# Side-chain recognition between a helical minibinder and FlgN

The target, flagellar protein FlgN from an Armatimonadota bacterium: MRAIEELSDALLECLKDVSDLLDRGIAVADTQRDALISNDAEAIAISCTSYQEILRRLAQADERAAAVAAKMAEASGRADENINVESIIDDVDTPYAPLMSAELMRISELAKRLKDANEINSALLNNGLEIIASCLRIVAQEPEPTVYSKQAAFSGSASNTLSLDWRV

The starting binder, a 79-residue minibinder: MFEEFEKEIKEFVEFVKKIKKSGLSKKDKAEKIDRRLDKFRKKIEEKAKKSDDDDSYLNYAYRNYFLQSPFALLLKLLK

Modelled complex:
């Protein structure tokens, strides 16, 4: 197998890794959305850990893809140029070229979906934090409680006083 | 960048835990947590704007990650 074919096979594998991680990231983002809508603090915390791992692995996969693309550029005599993975794929005459191009299209679609999912979650999160901040300011402005004030502040599980509706 | 934000999250969480266990009035606890939260949110937003890079689909992901742990903690505190 030629060196350029081995590098192309390695790049394709890196691109498939990125696609898989983006797909899994979208699934986690959707889970986070449900947790944010329901104000489920435990589900939010669990999904945060899953998301952190996916982000770390995405950064690593991007680094590996860039390193392989740089080696492919050297083999093509394009060392020291600004390297665009898409342009490297276009220059390569191997059976891997159409597969890598298709994977780049899939990555673009998944990246847009992940961005859109994250934007929804960002809006929900900022709205929830603003509601919490408003509750804190109300509590901070209340007079020091007395027995009579304490009766007014207490309520069952259905109270609106400090248990705001966290829905967007 | 990621390690710096993890430090900020840890410090925020420890601050809230300390205030929760304190003998302060409910009013004083709310005031201190509100001020610390505002400072934390501003710092996260400021750093997110400064690291405007080519991987924009990740920018929202990192920002949301750093805000979600404090949000979950504060939800528990207010219940």

The site runs along the target's helices. The binder's third helix lies across target Leu55, Tyr51, Cys48 and Ile44, passing polar Gln32, Asn118 and Ser122 on its way to greasy Leu125, Leu129 and Ile132. Its second helix covers target Leu136, Val139 and Ala140 and forms salt bridges with Glu130 and Arg137.

All structures and rankings here are computed estimates of interface quality, untested by experiment. Every mutation is in the binder, and each mutant is built on and compared with the reference, the best design so far.

1. Lys20 to Leu, Ala61 to Ser and Tyr62 to Phe. Lys20 has no steady contact, Ala61 rests on target Tyr51 and Leu55, and Tyr62 on Leu55. The mutant ranks level with the reference, which stays. Ser61 adds hydrogen bonds to target Tyr51 and Asn118, Leu20 reaches Trp166, and Phe62 still covers Leu55. Hydrogen bonds lost elsewhere may offset the gains.

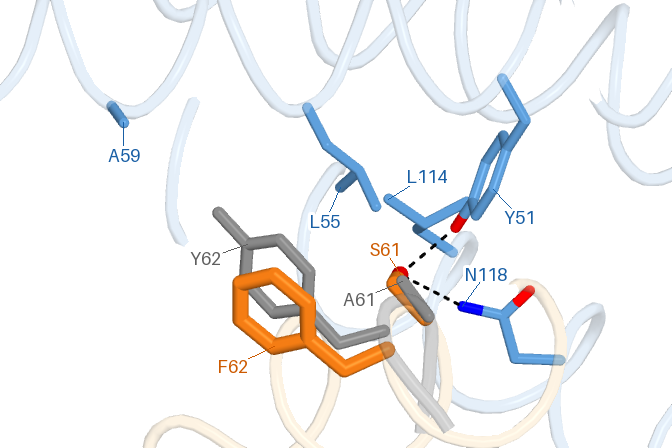
Ala61 to Ser and Tyr62 to Phe near target Tyr51, Leu55 and Asn118, with old side chains gray, new ones orange and target residues blue. The close-ups each come from a single predicted structure, whose polar contacts are dashed; the text counts only contacts that most of the models share.

2. Glu31 to Gln, Leu67 to Ala and Leu75 to His. Glu31 grazes target Ala140, Leu67 lies against Leu125 and Leu129, and Leu75 against Asn39, Ala41 and Ile132. The result ranks far worse, with no dependable placement on the target. Shortening Leu67 plausibly uncovers a hydrophobic patch, though the other mutations may contribute.

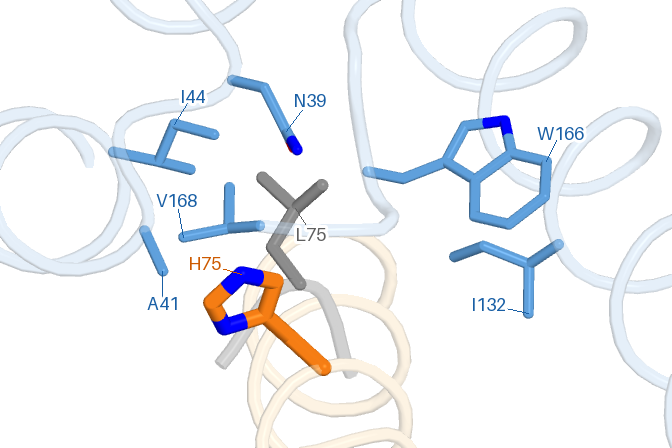
Leu75 to His near target Asn39, Ala41 and Ile132.

3. Lys26 to Arg, Lys27 to Gln and Gln68 to Ala. The lysines touch target Val139 and Ala140 respectively, while Gln68 hydrogen-bonds to Gln32 and contacts Ile44, Cys48 and Leu125. This mutant ranks better and becomes the reference. Arg26 meets target Trp166, Gln27 stays on Ala140, and Ala68 retains only Leu125. A small residue at 68 may let the helix settle more comfortably, but its share of the gain is not isolated.

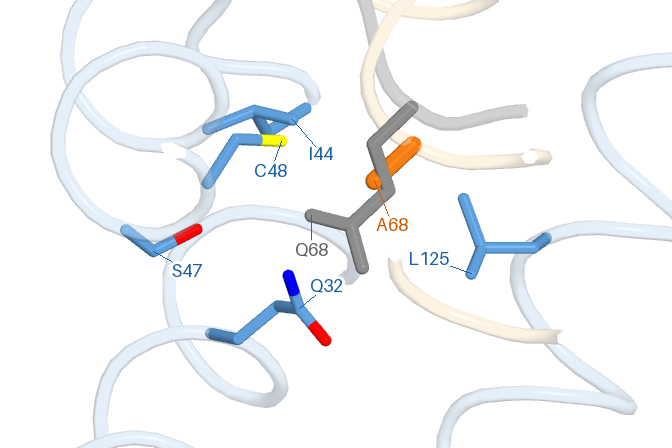
Gln68 to Ala near target Gln32, Ile44, Cys48 and Leu125.

4. Leu67 to Val, Phe71 to Trp and Leu77 to Val. Leu67 touches target Leu129, and Leu77 makes a main-chain hydrogen bond with Asp165. Phe71 is enclosed by target Leu36, Ile44, Leu125, Gly128, Leu129 and Ile132. The combination ranks far worse and cannot be placed reliably. Tryptophan may overfill the pocket, and valine, branched close to the backbone, suits a helix less well than leucine.

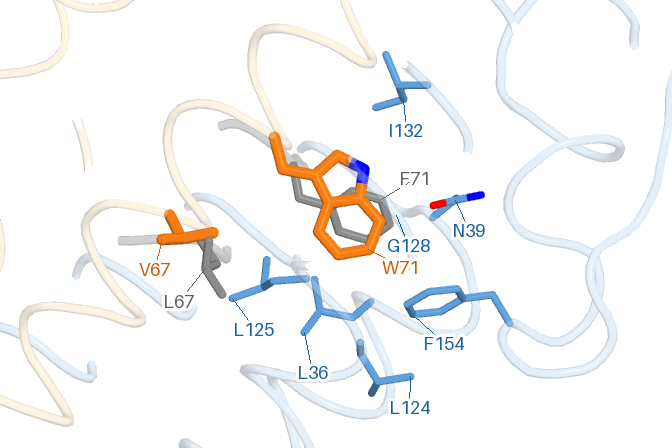
Phe71 to Trp and Leu67 to Val near target Leu36, Leu125, Gly128 and Ile132.

5. Arg26 to Leu, Leu75 to Arg and Leu77 to Phe. Arg26 leans on target Trp166, Leu75 on Asn39 and Ala41, and the Leu77 backbone pairs with Asp165. The mutant ranks far worse, its position on the target uncertain. The earlier contacts do not single out a cause.

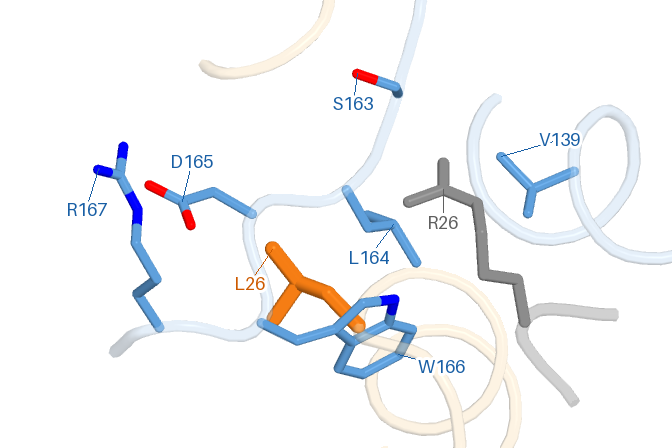
Arg26 to Leu near target Val139 and Trp166.

6. Gln27 to Leu, Tyr65 to Glu and Leu67 to Phe. Gln27 touches target Ala140 and Leu67 touches Leu129, while Tyr65 covers Cys48 and hydrogen-bonds to Gln52. No trustworthy complex emerges, and the design ranks far worse. Glutamate may bring an unpartnered charge into the interface, and a rigid ring may fit poorly at 67.

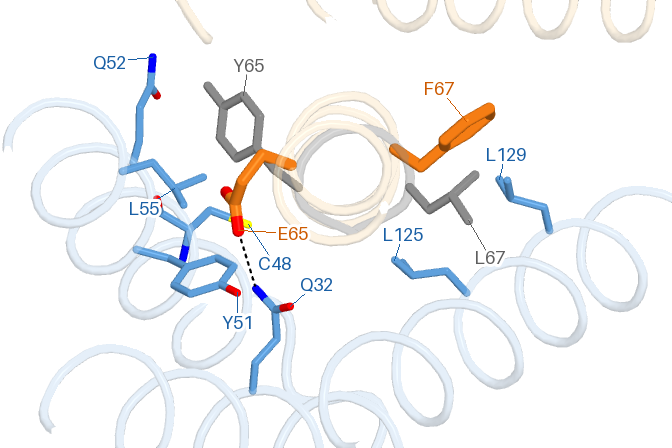
Tyr65 to Glu and Leu67 to Phe near target Cys48, Gln52 and Leu129.

7. Asn64 to His, Ala68 to Leu and Ala72 to Phe. Asn64 hydrogen-bonds to the target backbone at Asn118 and sits against Asn121, Ser122 and Leu125. Ala68 touches target Leu125, and Ala72 touches Ile44 and Ala45. These larger side chains rank far worse. His64 bonds to target Gln32 and Ser122 and Leu68 gains contacts, but the Asn118 bond disappears and binder Phe71 loses Ile44. The added bulk probably props the helix away from its seat.

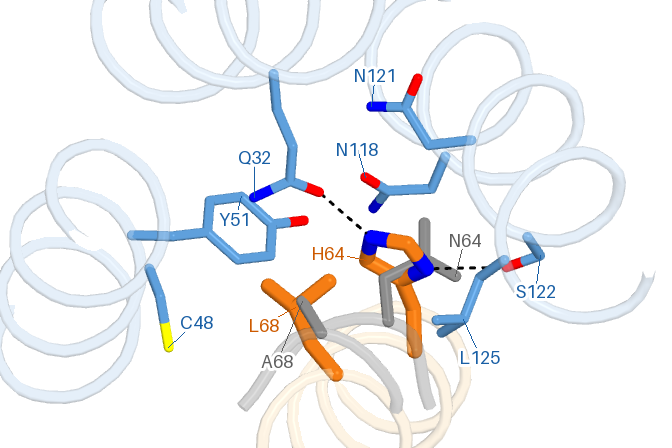
Asn64 to His and Ala68 to Leu near target Gln32, Asn118, Ser122 and Leu125.

8. Ile9 to Trp, Tyr62 to Phe and Tyr65 to Asn. Ile9 has no lasting target contact, Tyr62 touches target Leu55, and Tyr65 engages Cys48 and Gln52. The mutant ranks better and is carried forward. Asn65 hydrogen-bonds to target Gln32 and the Cys48 backbone and lies against Tyr51, Phe62 keeps Leu55, and Trp9 finds no regular partner. A short amide seems well matched to the polar groups around 65, although the other mutations may help.

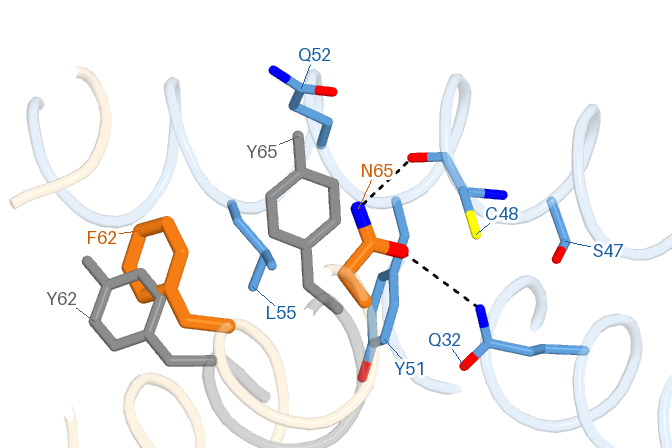
Tyr65 to Asn and Tyr62 to Phe near target Gln32, Cys48, Tyr51 and Leu55.

9. Glu14 to Asp, Lys17 to Glu and Tyr57 to Pro. The first two have no steady target partners, whereas Tyr57 contacts target Leu22, Leu58, Ala111 and Leu114 and hydrogen-bonds to Asp62. The ranking is essentially unchanged, and the reference is kept. Pro57 merely brushes target Asn118. Proline is often tolerated near the start of a helix, but the contacts do not explain why losing the ring costs so little.

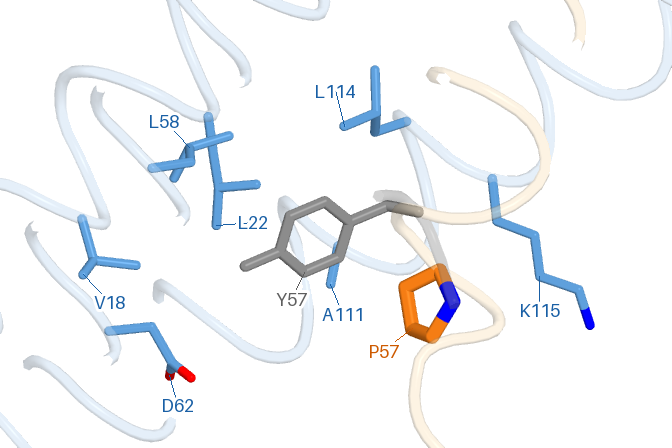
Tyr57 to Pro near target Leu22, Asp62 and Leu114.

10. Phe2 to Tyr, Asn64 to Val and Ala72 to Asp. Phe2 touches target Gln52, Asn64 bonds to the Asn118 backbone, and Ala72 sits on Ala41 and Ile44. This set ranks worse. Tyr2 loses steady contact, Val64 touches target Asn118 without the hydrogen bond, and Asp72 shifts to Ala45. Removing an amide from a polar patch and putting a charge beside a nonpolar one are both plausible costs.

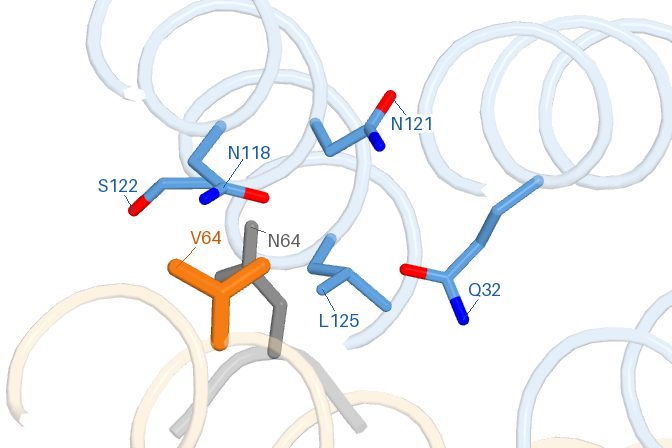
Asn64 to Val near target Asn118, Ser122 and Leu125.

11. Ile33 to Val, Leu37 to Gln and Leu78 to Ile. Ile33 contacts target Leu136 and Trp166, Leu37 contacts Leu129, and Leu78 contacts Ile132. Together the mutations rank far worse. Val33 lets go of target Leu136, Gln37 scarcely reaches Leu129, and Ile78 trades Ile132 for Leu164. Thinner cover over this hydrophobic stripe is the likely reason.

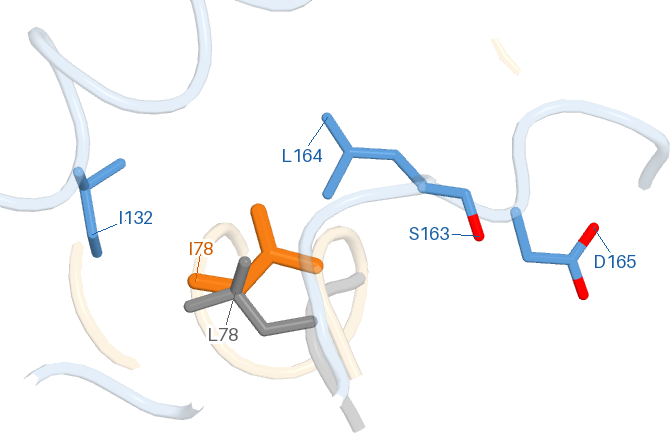
Leu78 to Ile near target Ile132 and Leu164.

12. Lys17 to Glu, Leu75 to Lys and Lys76 to Glu. Lys17 has no regular target contact, Leu75 touches target Asn39, and Lys76 lies on Ala41 and forms a salt bridge with Glu42. The mutant ranks better and takes over as the reference. Lys75 only skims the target, and neither glutamate contacts it steadily. Elsewhere, binder Tyr60 gains a hydrogen bond to target Ser122 and binder Leu78 reaches Cys135, while Asn65 loses its bond to target Gln32. These exchanges do not clearly explain the gain, but the exposed salt bridge appears dispensable.

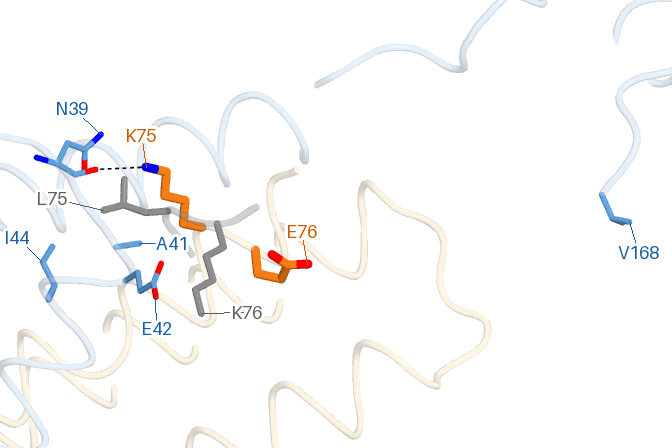
Leu75 to Lys and Lys76 to Glu near target Asn39, Ala41 and Glu42.

13. Phe15 to Tyr, Glu31 to Ala and Ala61 to Ser. Phe15 has no steady target contact, Glu31 brushes target Ala140, and Ala61 rests on Tyr51 and Leu55. The design ranks far worse and lacks a credible binding mode. Ser61 was tolerated in mutant 1, so either the altered background or the accompanying mutations presumably matter.

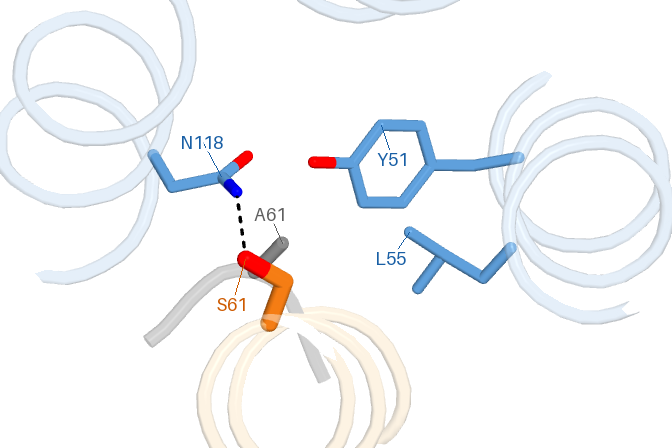
Ala61 to Ser near target Tyr51, Leu55 and Asn118.

14. Asp55 to Glu, Asn65 to Asp and Phe66 to Ile. Binder Asp55 lies near the like-charged target Asp62, Asn65 contacts target Cys48, Tyr51 and Gln52, and Phe66 touches Gln52. The mutant ranks far worse, without a reliable placement. Aspartate keeps asparagine's shape but adds charge and cannot donate a hydrogen bond. As in mutant 6, an acid at 65 is suspect.

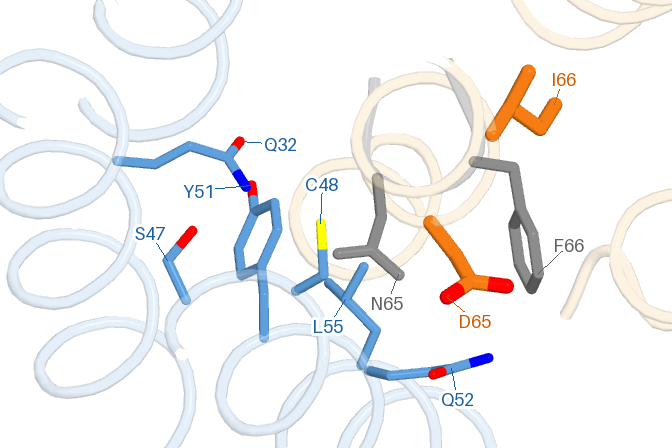
Asn65 to Asp and Phe66 to Ile near target Cys48, Tyr51 and Gln52.

15. Glu14 to Asp, Lys20 to Leu and Ala61 to Ser. Only Ala61 has steady target contacts, with Tyr51 and Leu55. The outcome ranks far worse, and the complex is poorly defined. Each mutation appeared earlier in a mutant that ranked level, so tolerance seems to depend on the surrounding sequence. The contacts offer no further explanation.

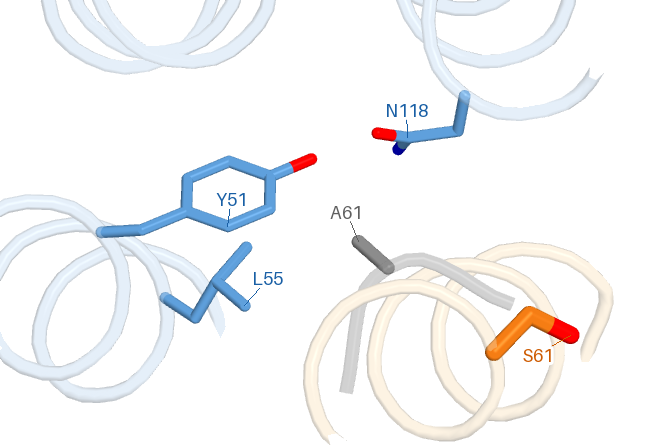
Ala61 to Ser beside target Tyr51, Leu55 and Asn118.

16. Arg41 to Val, Tyr57 to Pro and Tyr60 to Gln. Arg41 lies on target Leu129 and pairs with Glu130. Tyr57 touches target Leu22, Ala111 and Leu114 and bonds to Asp62, while Tyr60 covers Asn118 and Glu119 and bonds to Ser122. This mutant ranks far worse and finds no convincing position. Pro57 was tolerated before, but losing both rings and a salt bridge together may remove too much.

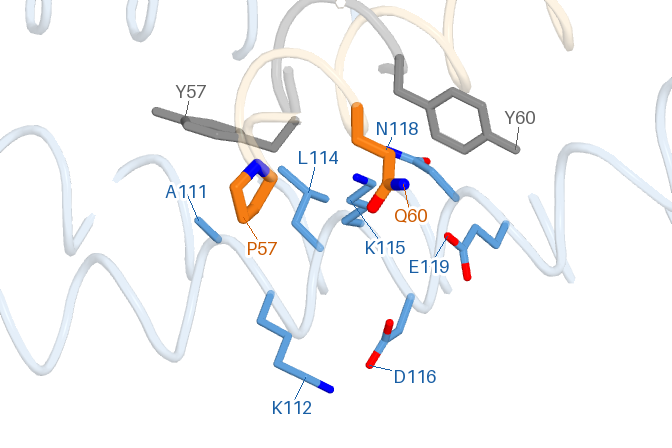
Tyr57 to Pro and Tyr60 to Gln near target Leu114, Asn118 and Glu119.

17. Phe2 to Tyr, Ile33 to Val and Asn65 to Gln. Phe2 touches target Gln52 and Arg56, Ile33 touches Leu136, and Asn65 touches Cys48, Tyr51 and Gln52. Though conservative, the mutations rank far worse. Tyr2 bonds to target Gln52, Val33 keeps Leu136, and Gln65 bonds to the Cys48 backbone but leaves Tyr51. Binder Tyr60 loses its bond to target Ser122. The longer amide may fit less well, though Tyr2 and Val33 also featured in earlier declines.

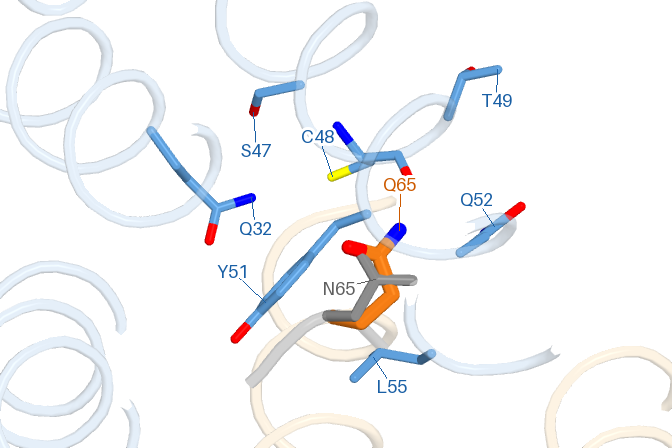
Asn65 to Gln near target Cys48, Tyr51 and Gln52.

18. Leu58 to Ile, Phe62 to Ile and Phe71 to Asp. Binder Leu58 touches the target's own Leu58 and Ala59, Phe62 covers target Leu55, and Phe71 fills the pocket between Leu36 and Ile132. The mutant ranks far worse, with no dependable complex. Placing a carboxylate in that hydrophobic pocket is probably the largest cost.

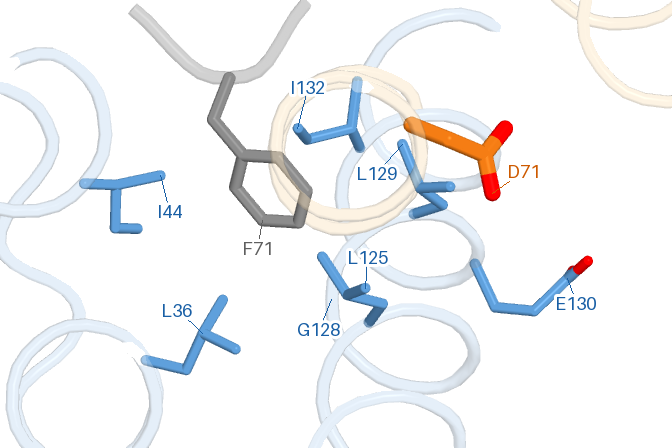
Phe71 to Asp near target Leu36, Ile44, Leu125 and Ile132.

The best design overall is mutant 12, which also carries the mutations of mutants 3 and 8. It ranks far better than the start, and its interface is predicted with confidence.

Its sequence: MFEEFEKEWKEFVEFVEKIKKSGLSRQDKAEKIDRRLDKFRKKIEEKAKKSDDDDSYLNYAFRNNFLASPFALLKELLK

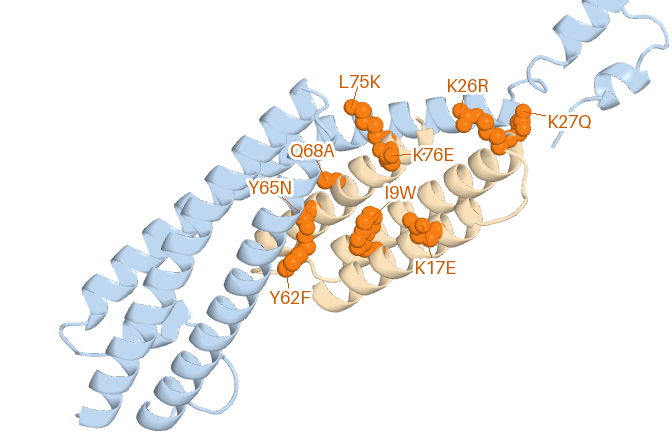
The final complex, with the target pale blue, the binder pale orange and side chains that differ from the start as orange spheres.

The predictions favor a hydrophobic anchor with compact neighbors, although no mutation was tested alone. Binder Phe71 fills the pocket by target Leu36, Ile44 and Gly128, and Leu67 covers Leu129. Every mutant altering either ranks far worse. Binder Ile33, Leu74 and Leu78 extend the nonpolar cover over target Ile132 and Leu136, flanked by salt bridges from Asp34 to target Arg137 and from Arg41 to target Glu130.

In the middle of the site, the favored binder has short neutral amides at 64 and 65, facing the target's Asn118 backbone and Cys48, and alanines at 61, 68 and 72. Binder Phe62 covers target Leu55, and Tyr60 bonds to target Ser122. Positions 57, 75 and 76 appear more flexible, depending on context.

The predictions argue against charge at 65 or 71, extra bulk across 64, 68 and 72, and thinning the leucines and isoleucines that cover the hydrophobic stripe. They favor close fit of the helix over simply adding contacts.